# Fitting a minibinder to RodA

How can a small protein grip both an extended loop and the face of a helix? This site on the rod shape-determining protein RodA, from Pseudomonadota, presents both, with exposed backbone groups and greasy side chains lying among charged ones. All structures and binding effects described here are calculated, with none measured by experiment.

Target sequence: MMRQRGKKMLFEENPIDGQFAEYECGAGGIRLAGQSFHKPVLVHKDSVCLSQCRTLSDLTPENLLSDVKPVDYPEILIIGTGAAQEFIHPKIMADFSRIGISVECMNTDSAFRTLVFLHSEGRRAWAWLQP

Starting binder, 69 residues: MDRRLNLVRVRIIVVIHDGGRVRLFTVRIEADEDDPLTADDVRRALREDDPVYFPKIDDKKIYVVIVTR

In silico complex, binder last:
């Protein structure tokens, strides 16, 4: 049996943006920012809205960033694929990488937690979350 | 050879999702690079910090990210 290290950690609770303070994903869809979504959502720095990209194959820089100036691009796009992680086409990752955007893919709950973490670190991250 | 602790700065980010609520905790600590902390170490420490509230929270609702610089 491994002994506990005995290190004492002093935890500090940090404020969280109101839009991230409540989150659930399940049979009833995604609840986030006081709203319920039954289709994929796009989470920007300051807003949550229904995504015009309805499926993984719709996730292209053209579809996602058409009205976004390059100075406003995120560093990281996090893709939440629903209850279980799904494989995404390598072309999606390559297309975003060409314009300086890293892509990470995981199940939707993990994607949301990663987004919260990245925002707490001051990183510019967006999330595309599929119910 | 002389064996010494190789202390590095570690940031620990904890995201708790319970009952639809999301809470965020951080710790900054120096830890031995040769004996790295695990997520279970952090969950245990969190429960020791507040032994009334956190023992009620399932491990799967306590998400730990350990960042080394």

Each round makes substitutions in the template, the best design so far. Residues belong to the binder unless marked as the target's.

## Round 1

R44, in helix 1, has no steady contact with the target. What does R44L do?

Predicted affinity is about the same, and the template stays. Leucine finds no partner either, which probably explains the indifference, although F25 loses its packing against target E12.

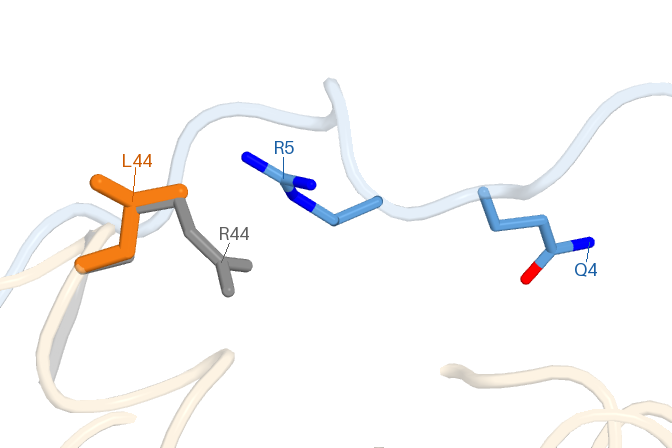
R44L, with the old side chain gray, the new one orange, and target Q4 and R5 blue. Here and below, any dashes link polar atoms that lie close in one sampled model; the description keeps to bonds found in a majority of the models.

## Round 2

V22, in strand 2, nestles against target I16, A21 and F112 and forms a backbone hydrogen bond with that alanine. How does V22A fare?

Computed binding goes down sharply, and no reliable bound arrangement emerges. Removing two methyl groups probably leaves a hydrophobic hollow underfilled.

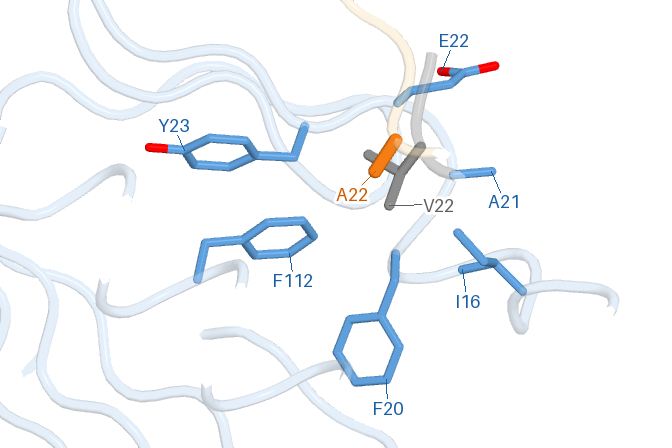
V22A among target I16, A21 and F112.

## Round 3

What happens when R44M replaces the unpartnered helix 1 arginine with a flexible, nonpolar chain?

The design ranks about level and is not kept. M44 reaches target M1, but touching a chain end, which is often mobile, seems worth little.

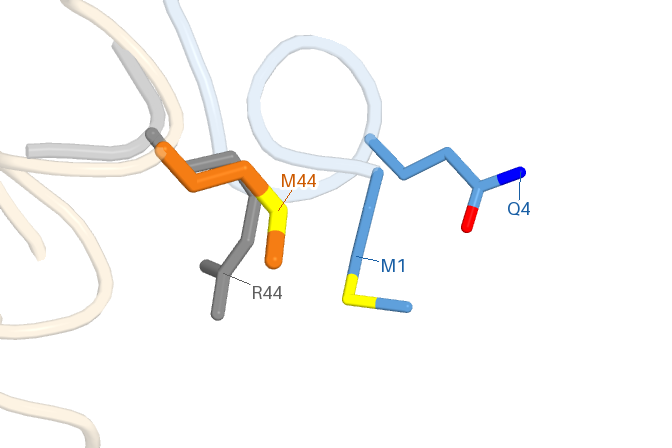
R44M with target M1 and Q4.

## Round 4

V22 meets target I16, A21 and F112, while L46 in helix 1 rests against target F11. What follows from V22Y+L46Q?

The predicted loss is large, and the binder's placement becomes uncertain. Tyrosine may overfill the valine's space, and polar glutamine may suit a phenyl ring poorly. Either could be responsible.

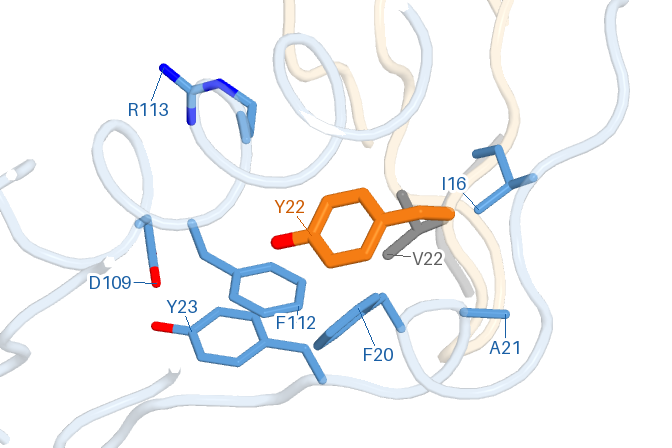
V22Y with target I16, A21, Y23 and F112.

## Round 5

L24, in strand 2, pairs its backbone with target N14 and touches target N14 and S120. Loop residue P36 only grazes target R5. How does L24F+P36I rank?

It ranks far worse, with no dependable model of the complex. The ring may crowd the paired strand, or losing proline may loosen the loop.

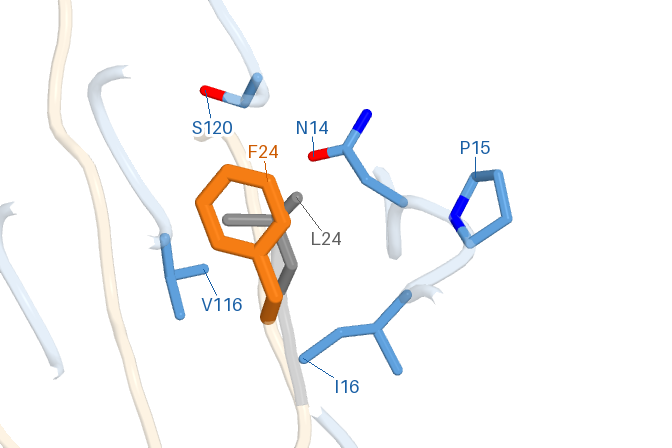
L24F near target N14, I16, V116 and S120.

## Round 6

F25, in strand 2, lies across target F11, E12 and E13, and loop residue T38 brushes target R5. What does F25R+T38E do?

Predicted affinity is much lower, and the new contacts cannot be assigned with confidence. Although both new charges look complementary to their neighbours, exposed ion pairs may not repay the loss of aromatic packing.

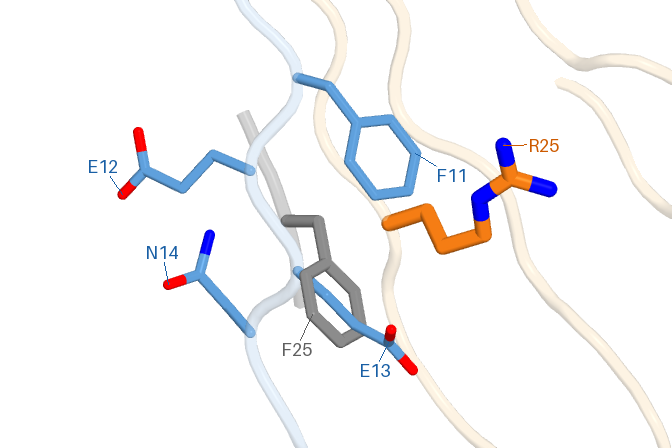
F25R beside target F11, E12 and E13.

## Round 7

V65, in strand 3, touches target F117, while terminal R69 has no steady partner. Does V65I+R69A change anything?

Computed binding is essentially unchanged, so the starting design remains the template. I65 keeps the phenylalanine contact, as suits a conservative substitution, and A69 stays unengaged. L24 loses touch with target S120.

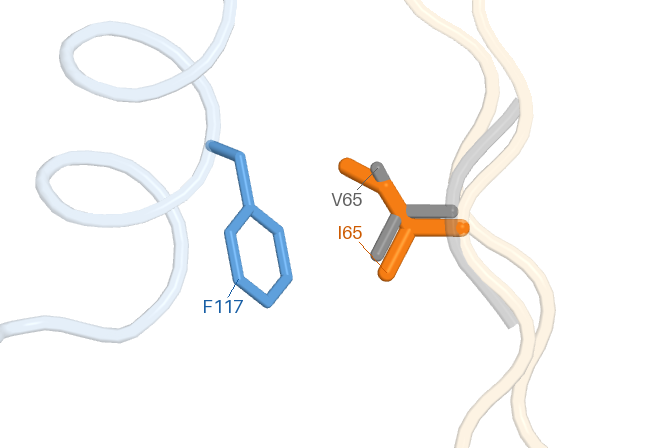
V65I against target F117.

## Round 8

I13, in strand 1, contacts target F117 and E121, and V67 in strand 3 shares that phenylalanine. What comes of I13K+V67R?

There is a predicted gain, and this becomes the template. In a shifted pose, K13 still leans on target F117, hydrogen-bonds to target S120 and forms a salt bridge with target E121. R67 has no steady contact, while H17 gains a hydrogen bond to target R113. Lysine's greasy stem and charged tip plausibly suit this mixed surface, though neither substitution is tested alone.

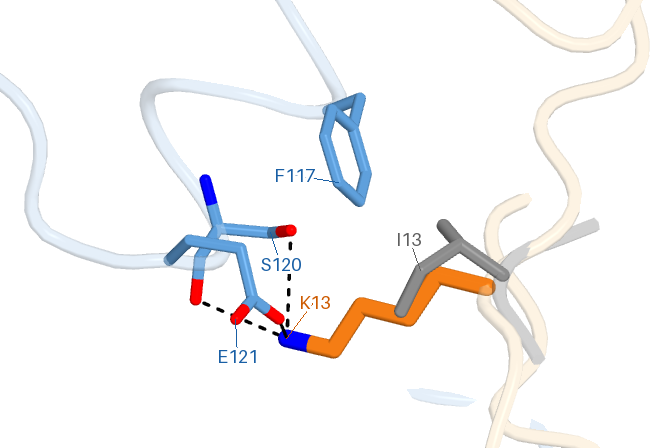
I13K with target F117, S120 and E121.

## Round 9

Loop residue Y53 sits against target S110 and R113. How does Y53R compare with the template?

It is far superior by the score and is carried forward. The binder shifts again, and R53 forms a salt bridge with target E13, suggesting that a positive charge suits this acidic stretch of loop. H17 regains a hydrogen bond to the backbone of target Y23, while K13 loses its salt bridge.

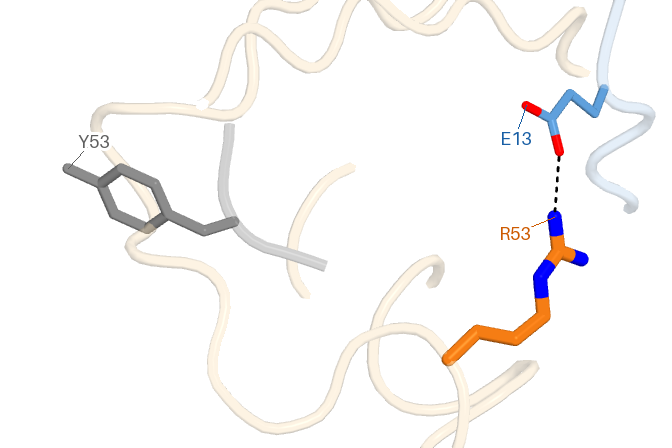
Y53R with target E13, the old binder laid onto the new pose.

## Round 10

Loop residue E33 makes no lasting contact, while A45 in helix 1 fits against target M9 and F11. What is the effect of E33K+A45M?

Computed binding goes down steeply. The pose moves, M45 touches only target M9, and K33 remains unpartnered. The longer side chain may wedge the helix away from target F11, although the charge reversal could also contribute.

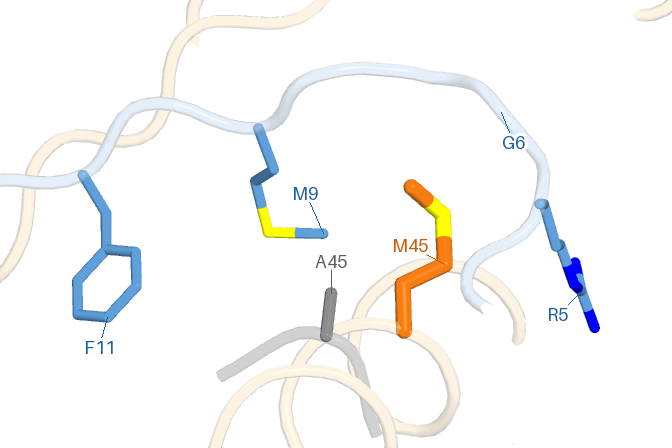
A45M near target R5, M9 and F11.

## Round 11

F25 now lies against target E12 and E13, and V42 in helix 1 touches target M9 and F11. Where does F25H+V42Q rank?

It ranks much worse. In an altered pose, H25 keeps only target E13, Q42 has no steady contact, and R11 loses its salt bridge to target E121. Both substitutions add polarity, probably at the expense of hydrophobic packing along the target's loop.

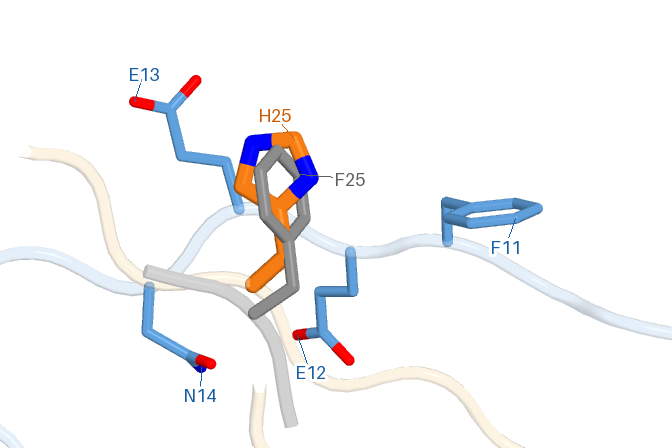
F25H alongside target F11, E12 and E13.

## Round 12

V15, in strand 1, touches target R113, while R21 in strand 2 hardly reaches target A21. What does V15L+R21K bring?

Predicted affinity is higher, and both substitutions enter the template. L15 spans target R113, V116 and F117, and K21 forms a salt bridge with target E22. F25 and R53 pick up contacts with target F11. R11 loses its bridge to target E121 but also escapes the like charge of target R123. Fuller packing, the new ion pair or both may explain the gain.

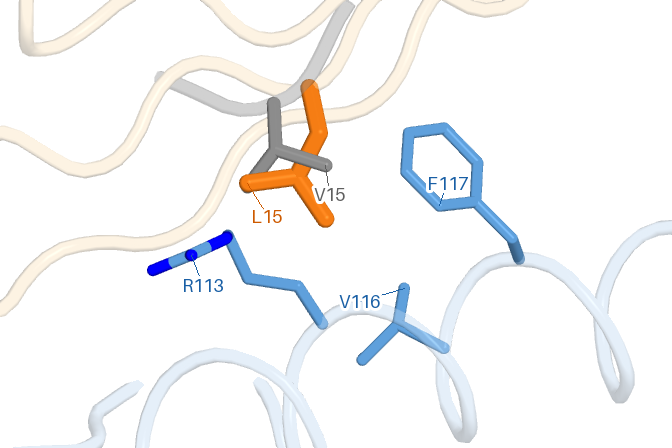
V15L facing target R113, V116 and F117.

## Round 13

Loop residue D49 only skims target M9 and F11. What happens when D49Y offers them an aromatic ring?

A large predicted loss follows. Y49 does contact both, but V42 loses both and L37 loses target M9. The tyrosine appears to displace existing packing.

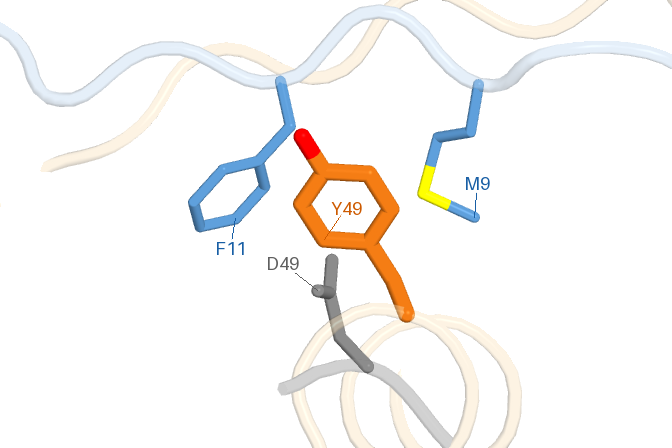
D49Y with target M9 and F11.

## Round 14

R28, in strand 2, has marginal contact with target E12, and V65 rests on target F117. How does R28E+V65L fare?

It is inferior by the score. E28 touches target L10 and pairs with its backbone, and L65 keeps target F117. However, L37 and V42 lose target M9, and L24 lets go of target I16. The extra strand pairing may pull the target's loop from its hydrophobic seat.

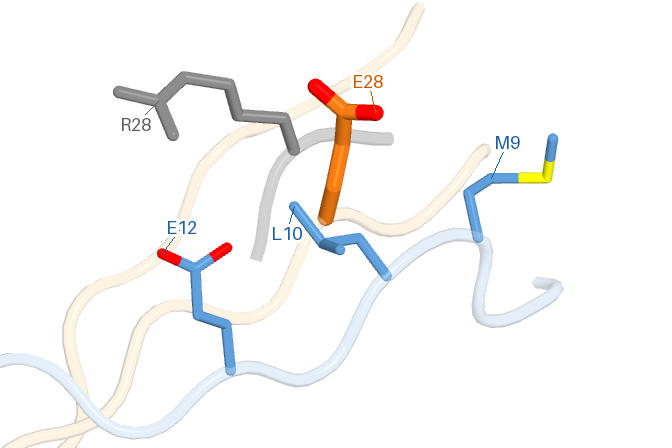
R28E near target M9, L10 and E12.

## Round 15

D49A trims the aspartate at the fringe of target M9 and F11 to a methyl group. What results?

Predicted affinity is far lower. A49 touches target F11, I29 meets target M9, and R28 pairs with the backbone of target L10. Meanwhile V42 loses target M9 and F11, and A45 loses the latter. Since larger and smaller replacements both do badly, aspartate's charge or its influence on loop shape may maintain the neighbouring packing.

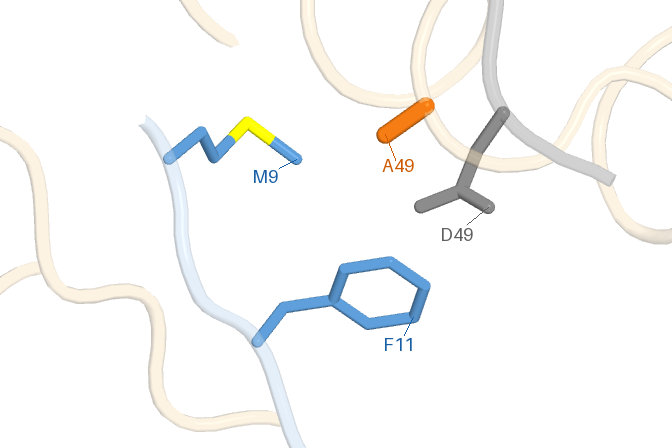
D49A beside target M9 and F11.

## Round 16

R44 still lacks a steady partner, whereas R67 forms a salt bridge with target E121 in this template. What does R44F+R67K do?

The ranking hardly moves, and the template is retained. Neither new side chain engages the target steadily. R11 takes over the bridge to target E121, which may compensate.

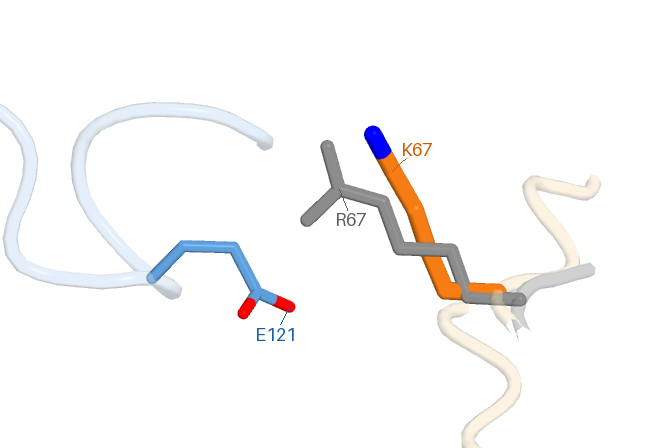
R67K with target E121.

## Round 17

D49 lightly touches target M9 and F11, and V65 meets target F117. How does the combination D49A+V65L compare?

Computed binding goes down. A49 contacts target F11 and L65 keeps target F117. R28 again pairs with target L10, while target M9 trades L37 and V42 for I29 and L46, a rearrangement that may be costly. The contacts do not explain why the loss is smaller than with D49A alone.

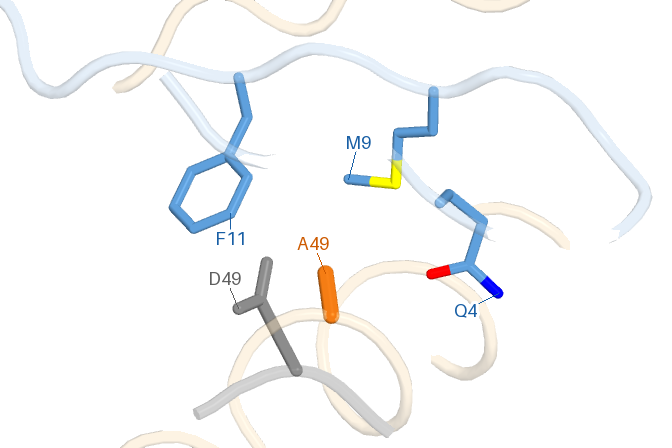
D49A with target Q4, M9 and F11.

## What this target wants

The best design is the template from round 12. It carries I13K+V15L+R21K+Y53R+V67R, ranks far better than the start, and has a confidently predicted interface.

Final sequence: MDRRLNLVRVRIKVLIHDGGKVRLFTVRIEADEDDPLTADDVRRALREDDPVRFPKIDDKKIYVVIRTR

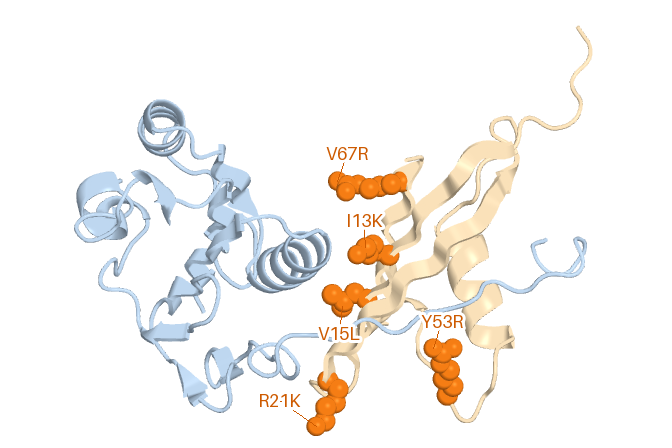
The final complex, with the target pale blue, the binder pale orange, and side chains that differ from the start as orange spheres.

The predictions favor a binder that pairs its backbone with the target's loops, here through G20, V22, L24 and T26. Position 22 suits a medium hydrophobic side chain like valine, and alanine appears too small. Keeping L24 and F25 is also favored, though the evidence comes from paired substitutions.

Against the target helix, the favored arrangement surrounds target F117 with L15, L24, Y63, V65 and the stem of K13, with a positive side chain near target E121. Positive residues also suit the acidic loops: R23 meets target E13, K21 meets target E22, and arginine at 53 gives the only gain traced to a single substitution.

Target M9 and F11 are best served by the compact hydrophobic patch of L37, V42, A45 and L46, with aspartate kept at neighbouring position 49. Position 44 tolerates every replacement tried. The predictions argue against adding bulk or polarity to that patch, and against new contacts that come at the cost of its packing.